Reshaping a nanobody against a conjugal transfer protein

The starting design was a 117-residue nanobody for which no reliable seat on its target could be modelled. That target was a conjugal transfer protein from Anaeromassilibacillus sp. An172, possibly just one domain of it. All structures and binding effects here were computed, and none was measured.

Target sequence: MVIKITPKQSKRINALIKKLCCNYVDGSCLLLDDGEEHACVQCISRYGIYCNYFKNAVLPADRELFAEIMQPSRQKRCQICKSYFVPRAKNQRYCPNCAAVQKRKKAAERQRRKRAVQSQAGFRVQP

Starting nanobody: EVQLVESGGGLVQPGGSLRLSCVGSGRTSRIDLWGWYRQAPGQEPEFLARISKSGRTRYADSVKGRFTISRDLAKSTVYLQMDYLKPEDTAVYYCNAYIKATNEAAWGQGTQVTVSS

A model of the two together, with the target as the first chain:
Amino acid sequence: MVIKITPKQSKRINALIKKLCCNYVDGSCLLLDDGEEHACVQCISRYGIYCNYFKNAVLPADRELFAEIMQPSRQKRCQICKSYFVPRAKNQRYCPNCAAVQKRKKAAERQRRKRAVQSQAGFRVQP
Amino acid sequence: EVQLVESGGGLVQPGGSLRLSCVGSGRTSRIDLWGWYRQAPGQEPEFLARISKSGRTRYADSVKGRFTISRDLAKSTVYLQMDYLKPEDTAVYYCNAYIKATNEAAWGQGTQVTVSS
């Protein structure tokens, strides 16, 4: 059975292969080498997952892409940017990028509140 | 099946060279790819180099230009020439063979390489 992919996923797959697949050399595949040079079948494919080595050994290294393609039911939608991501905790509501932005915003808000409390007549209120 | 045995590891000073060997026995004519990996304590295994049936090679960026994979088909042996060694190259080095017909890999026992003053 051929697992289908979108054009956007195909671009991410090609980037992942170039970066991580130890069988990839300049568009060709060392695993397919039978005395002649052969193209990476996954890189030239736009419609599905055709390479078992990629599926089993390379794709799992990108957890979000793996879940997006192989385990779509495990994805959640980020409440800020609406992108799909794989949660690392069951109550996680934001993708990693948006979670980092929220963490920075909350730290800045704590500093503003701390300064406001300290600027009043020496009184300190517990947060 | 296929059995792999690495040798040639040892202690070497920074800037020095070593040549590792990996001798295959058994059904070695079935091997499609040979490769080298290494593992430092507490770290995941790191890909270093691969060589195909036709002699085409791929190297990890960390060793490109310093390491050279080669093989001798008559001896069922693959080599890793390591030049300009650094303390960061200290690890156990493993030979690997891949058979695409069965989608299986064979691994050697590893050979220790230590680079220190």

Residues are numbered sequentially along each chain, without an antibody scheme. Mutations were always in the binder, and each mutant was made from the best design so far, the parent. Unless it replaced the parent, its mutations were dropped.

S54Q/K100L changed a CDR2 serine and a CDR3 lysine, neither of which had known contacts. Predicted binding rose sharply, and this mutant became the parent. It had a defined pose, with Q54 against target D33 and L100 against target L31. Leucine plausibly suited that nonpolar neighbour better than lysine, though either mutation could have driven the gain.

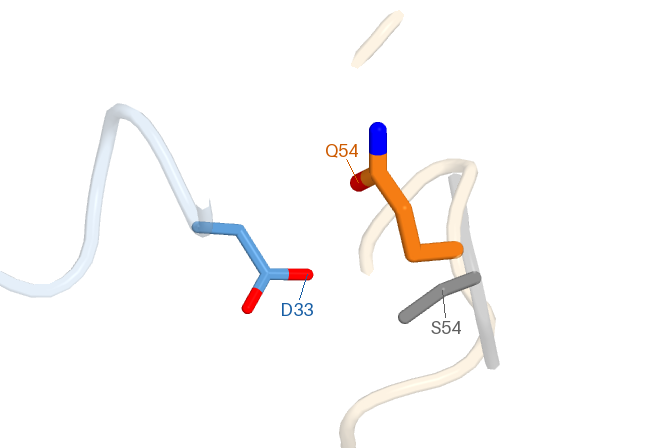
S54Q beside target D33, with the earlier binder overlaid on the new pose, the old side chain gray, the new one orange and target residues blue. The close-ups each come from a single predicted structure, whose polar contacts are dashed; only those that persist from model to model count as bonds in the text.

I31A/L33I altered CDR1, where I31 had no lasting contact and L33 rested on target C22 and Y53. The mutant was expected to bind more avidly and became the parent. A31 made no steady contact, I33 only grazed target C22, N23, L31 and Y53, and binder R58 gained a hydrogen bond to the target C21 backbone. The reshaped loop may have let CDR2 settle better.

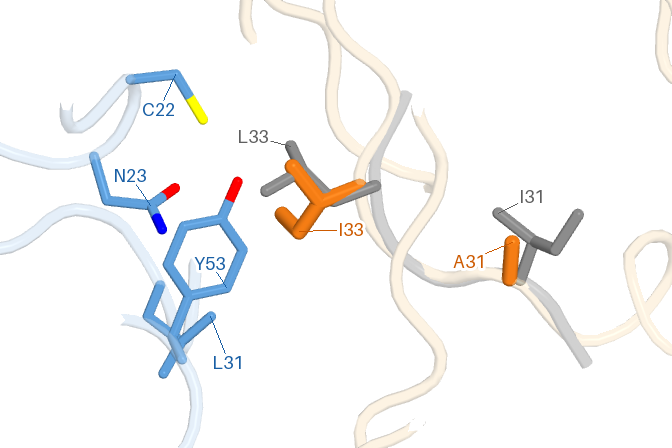
L33I and I31A with target C22, N23, L31 and Y53.

I33L/Q54S restored two starting residues, replacing the lightly touching isoleucine and the glutamine against target D33. This binder was a far weaker predicted hit, with no dependable pose. L33 had been compatible with a pose before, so suspicion fell more on losing Q54.

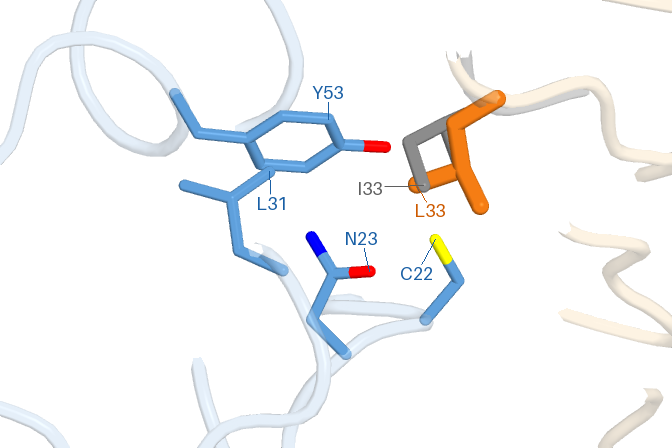
I33L overlaid on the parent's pose, with target C22, N23, L31 and Y53.

I33F/Y98L/A105M enlarged residue 33 and changed two CDR3 residues. Y98 had lain against target Y53 and A57, hydrogen bonding to the Y53 backbone, while A105 touched target N56 and A57. Predicted binding fell steeply, and the pose became uncertain. Losing the tyrosine or crowding the interface with larger side chains could each have been responsible.

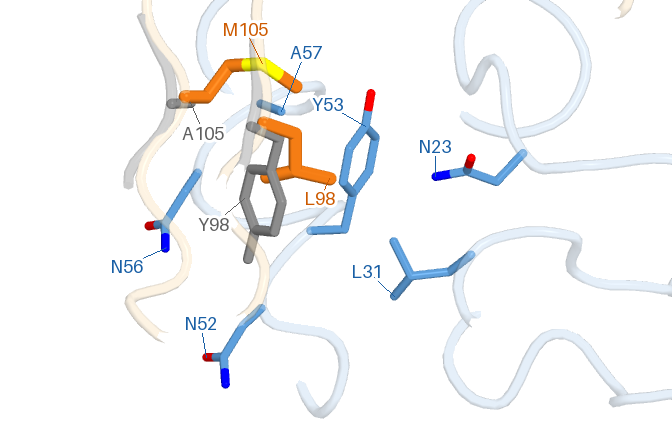
Y98L and A105M overlaid on the parent's pose, with target L31, N52, Y53, N56 and A57.

In R50L/N96Y/N103R, the old CDR2 arginine had lain across target C22 and L30 and hydrogen bonded to N23. In CDR3, N96 had brushed target Y53 and A57, and N103 had touched target N52 while its backbone bonded to N56. The mutant was expected to bind far less avidly. L50 kept only target C22, Y96 hydrogen bonded to target Y53, and R103 kept only target N52. The pose shifted, pulling framework Y37, P45 and F47 off target L20, which probably outweighed new contacts with target L30, L31 and D34.

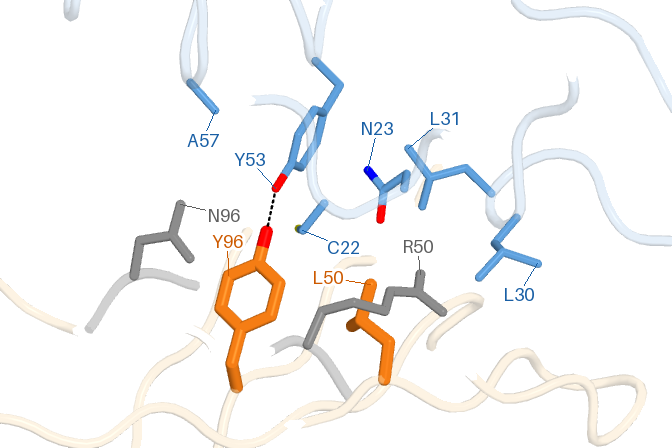
R50L and N96Y with target C22, N23, L30, Y53 and A57.

Q54R/N96W replaced the glutamine against target D33 and the asparagine skimming target Y53 and A57. It was a much weaker hit in the prediction. Yet R54 hydrogen bonded to the target D33 backbone and W96 lay against target C22 and Y53, so the contacts did not explain the drop.

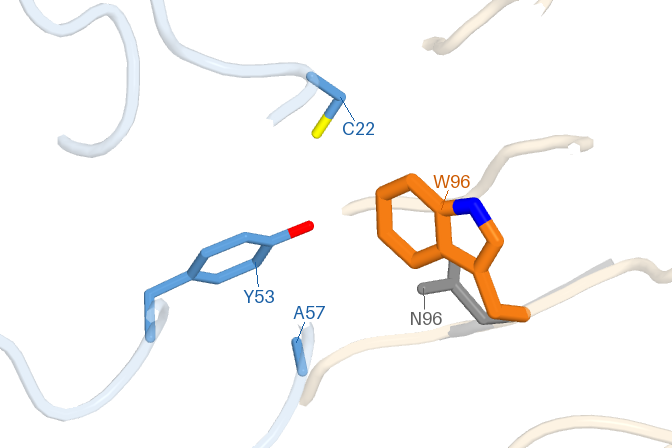
N96W with target C22, Y53 and A57.

Y98R/L100H/N103Y changed the CDR3 residues meeting target Y53 and A57, L31, and N52 and N56, respectively. Modelled binding dropped sharply, and no reliable pose emerged. Charged arginine and polar histidine may have been poor partners for the largely nonpolar surface around target L31 and Y53.

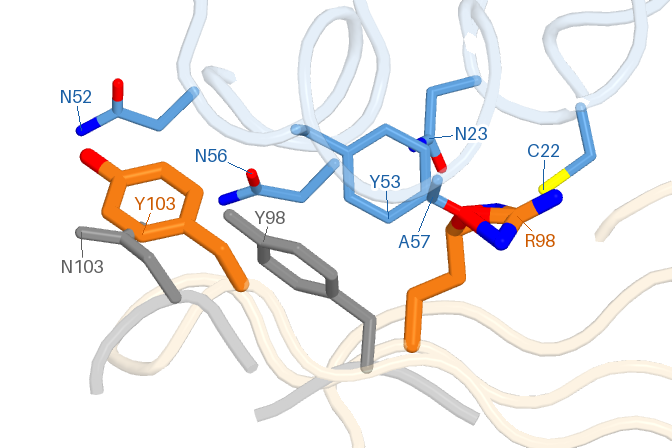
Y98R and N103Y with target N52, Y53, N56 and A57.

S52G/I99V/N103G shortened three side chains. S52 had hydrogen bonded to target D33, I99 had no stable contact, and N103 had met target N52 and N56. The mutant was predicted to bind more avidly and became the parent. G52 only skimmed target D33, V99 remained without a steady partner, and G103 kept the backbone bond to target N56. Binder I33 settled onto target L31 and Y53, and the K53 backbone bonded to target D33, although F47 left target L20 and R56 left target D33. The glycines may have allowed a closer fit of the loop backbones.

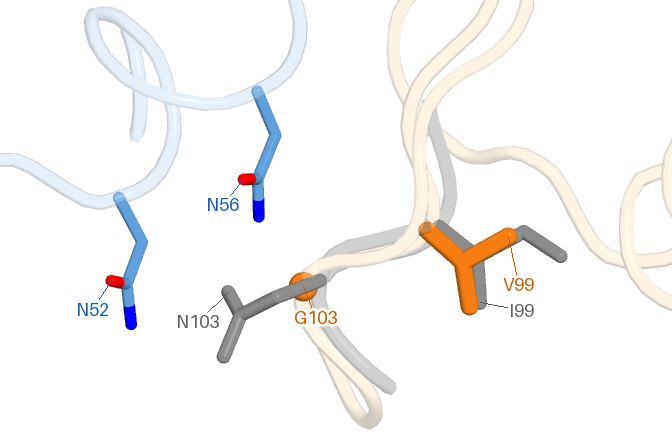
N103G and I99V with target N52 and N56.

I33M/G103A replaced the isoleucine on target L31 and Y53 and the glycine bonded to target N56. The result was a weaker predicted hit. Both residues kept those contacts, with M33 adding target C22 and A103 adding target N52. However, binder R58 lost its bond to target C21 and framework W107 left target A61, suggesting that the extra bulk nudged other contacts apart.

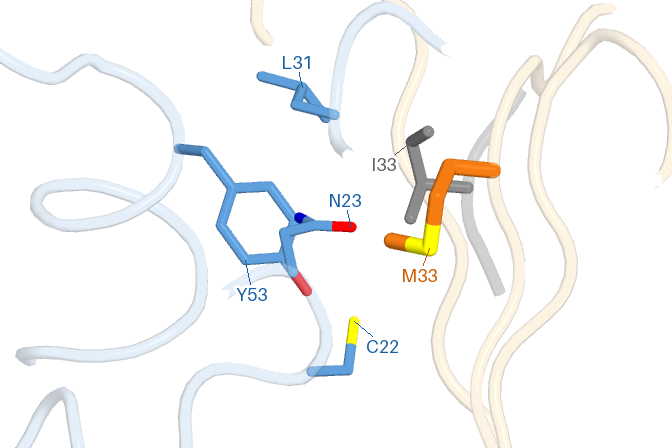
I33M with target C22, N23, L31 and Y53.

Q54G/L100F removed the side chain lying against target D33, where Q54 also made a backbone hydrogen bond, and enlarged the leucine on target L31. Predicted binding went down. G54 scarcely reached target D33. F100 still met target L31, but binder Y98 no longer did, and R58 lost target C21. The ring may have displaced Y98, while glycine left D33 less covered.

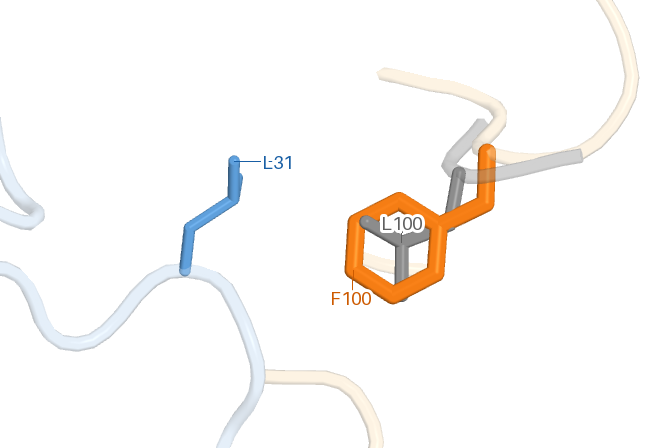
L100F with target L31.

R50L/Y98R exchanged the arginine spanning target C22, N23 and L30 and the tyrosine now resting on target L31, N52 and Y53. The mutant was expected to bind much less avidly and had no trustworthy pose. Leucine could not offer arginine's hydrogen bond, and arginine probably fitted the tyrosine's site poorly.

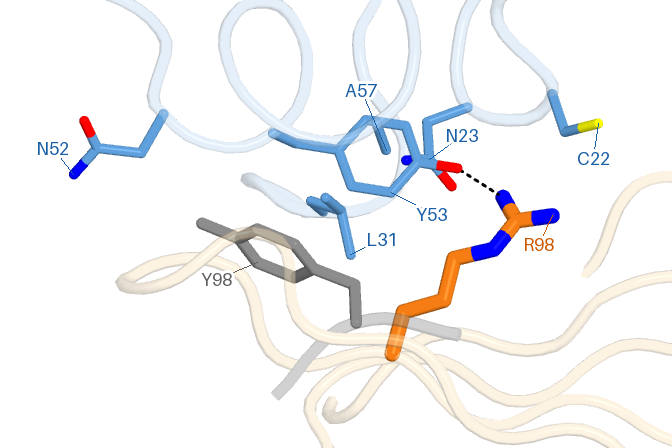
Y98R with target C22, N23, L31, N52, Y53 and A57.

Q54S/L100K returned the residues on target D33 and L31 to their starting identities. This was a far weaker predicted hit. S54 hydrogen bonded to target D33 through backbone and side chain, and K100 still touched target L31, but binder W107 lost target A61. Hydrogen bonds apparently could not replace the packing that glutamine and leucine together supplied.

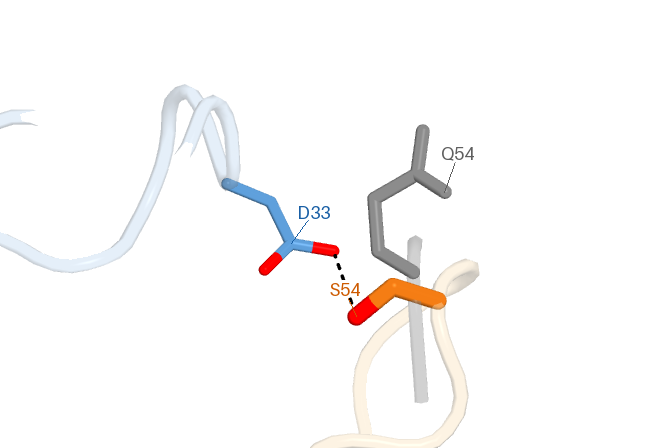
Q54S with target D33.

R50I/L100W/A105Y put hydrophobic or aromatic side chains in place of the arginine at target C22, N23 and L30, the leucine at target L31 and the alanine at target N56 and A57. Computed binding fell heavily, with no settled pose. Isoleucine could not bond to target N23, and the large rings may have lacked room.

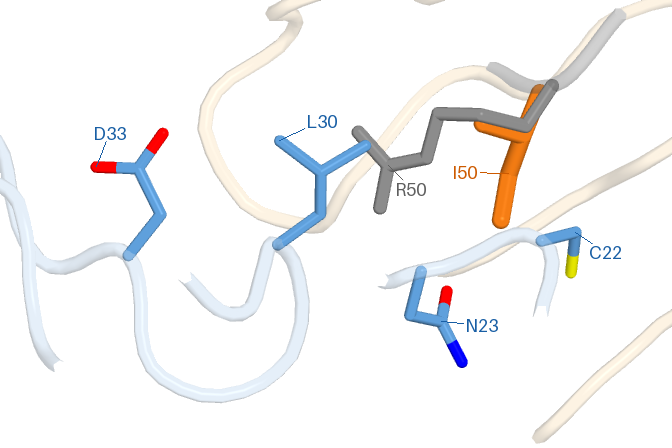
R50I with target C22, N23, L30 and D33.

R56H/R58Y changed two CDR2 arginines. R56 had rested on target L30, while R58 touched target V25 and hydrogen bonded to the backbone of C21, C22 and Y24. The mutant was predicted to bind less avidly. H56 hydrogen bonded to target D33 and binder R50 gained a salt bridge there, but Y58 kept only target V25. Arginine can donate hydrogen bonds to several backbone carbonyls at once, and losing that network was the likely cost.

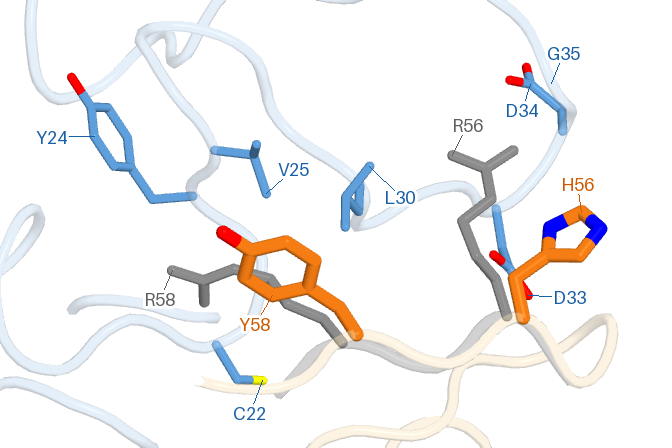
R58Y and R56H with target C22, Y24, V25, L30 and D33.

I33V/R50F trimmed the isoleucine on target L31 and Y53 and replaced the arginine at target C22, N23 and L30. The binder was modelled as a much weaker hit. V33 reached only target L31, and F50 covered target C22 and L30 without bonding to N23. Binder R56, R58 and W107 lost target L30, C21 and A61, respectively, suggesting a broadly loosened fit.

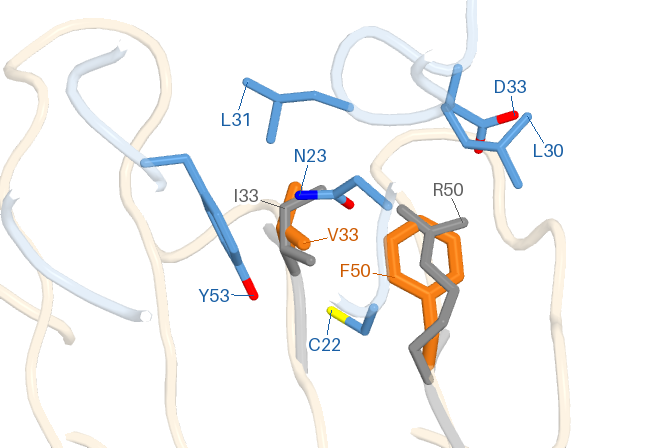
R50F and I33V with target C22, N23, L30, L31 and Y53.

K53R/Q54S/L100K changed both residues whose backbones bonded to target D33, along with the leucine on target L31. Predicted binding was far lower. Those backbone bonds survived, S54 added a side-chain bond to target D33, and K100 bonded to the target L32 backbone. Framework E44 lost its salt bridge to target K19, and W107 left target A61. Q54S/L100K had already done badly, so K53R offered no evident rescue.

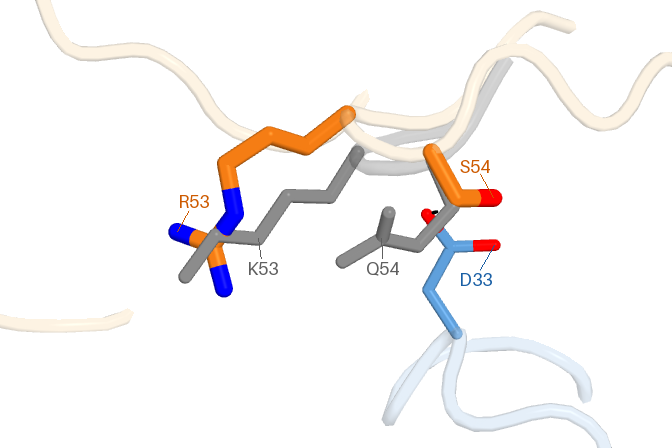
Q54S and K53R with target D33.

R50W/R56N/Y98F replaced both arginines touching target L30, including the one bonded to N23, and took the hydroxyl off the tyrosine on target L31, N52 and Y53. The mutant was expected to bind far less avidly, and no credible pose was found. Losing R50 fitted the earlier pattern, so Y98F could not be judged separately.

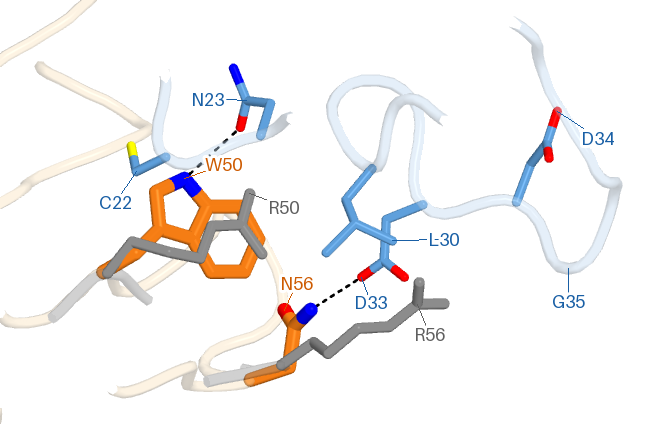
R50W and R56N with target C22, N23, L30 and D33.

R50Q/K53Y put a neutral polar residue at the position facing target C22, N23 and L30, and replaced the lysine whose backbone bonded to target D33. It was a far weaker predicted hit. Q50 kept target C22 and the N23 bond, but both it and binder R56 lost target L30. Binder Y53 gave up target D33 and only brushed L32. New contacts with target C22 and A57 did not compensate, suggesting that keeping the N23 bond was not enough.

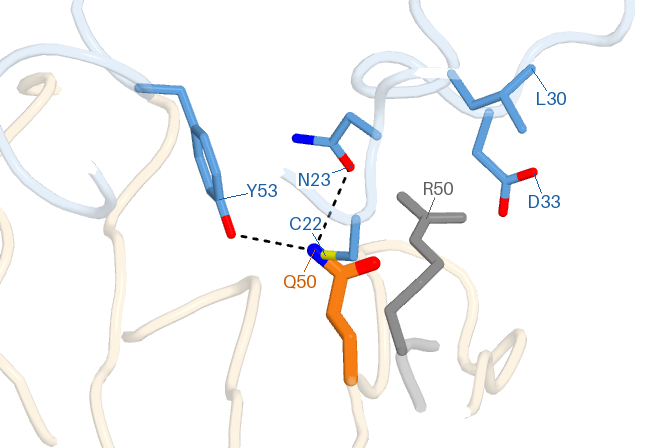
R50Q with target C22, N23, L30, D33 and Y53.

The best design overall carried I31A/L33I/S52G/S54Q/I99V/K100L/N103G. It had a confidently modelled interface and was predicted to bind far better than the start.

Final nanobody: EVQLVESGGGLVQPGGSLRLSCVGSGRTSRADIWGWYRQAPGQEPEFLARIGKQGRTRYADSVKGRFTISRDLAKSTVYLQMDYLKPEDTAVYYCNAYVLATGEAAWGQGTQVTVSS

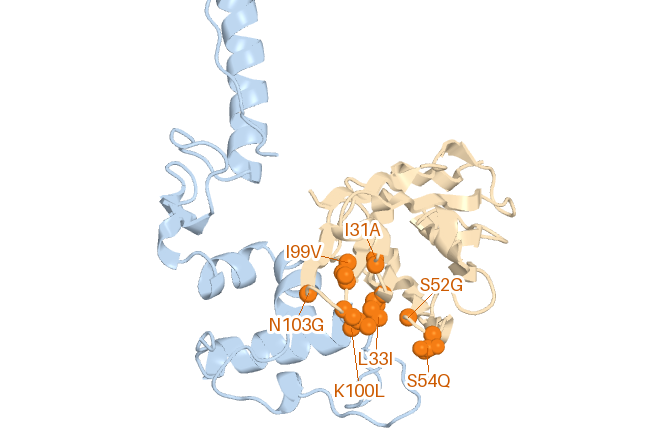
The final complex, with the target pale blue, the binder pale orange and side chains that differ from the start as orange spheres.

Because mutations always came in groups, preferences at single positions remained inferences. Along the target's loop from C21 to D33, the predictions favored long CDR2 side chains that could both pack and hydrogen bond. Binder R50 spanned target C22, N23 and L30, R58 gripped the target backbone around C22, R56 covered target L30, and Q54 lay against target D33, helped by its own and K53's backbone bonds.

Around target L31 and Y53, the predictions favored medium-sized aliphatic residues, binder I33 and L100, beside the aromatic Y98. Small residues suited binder positions 52, 103 and 105, the latter two facing the target helix at N56. The framework took part too, with Y37 and P45 on target L20, F47 on target C22, E44 paired with target K19, and W107 at target A57 and A61.

The predictions argued against replacing binder R50 or Y98, shortening Q54, putting a charge at 100, or adding bulk at 33, 96, 100, 103 or 105. They also gave little reason to chase an extra local contact when established ones elsewhere came loose.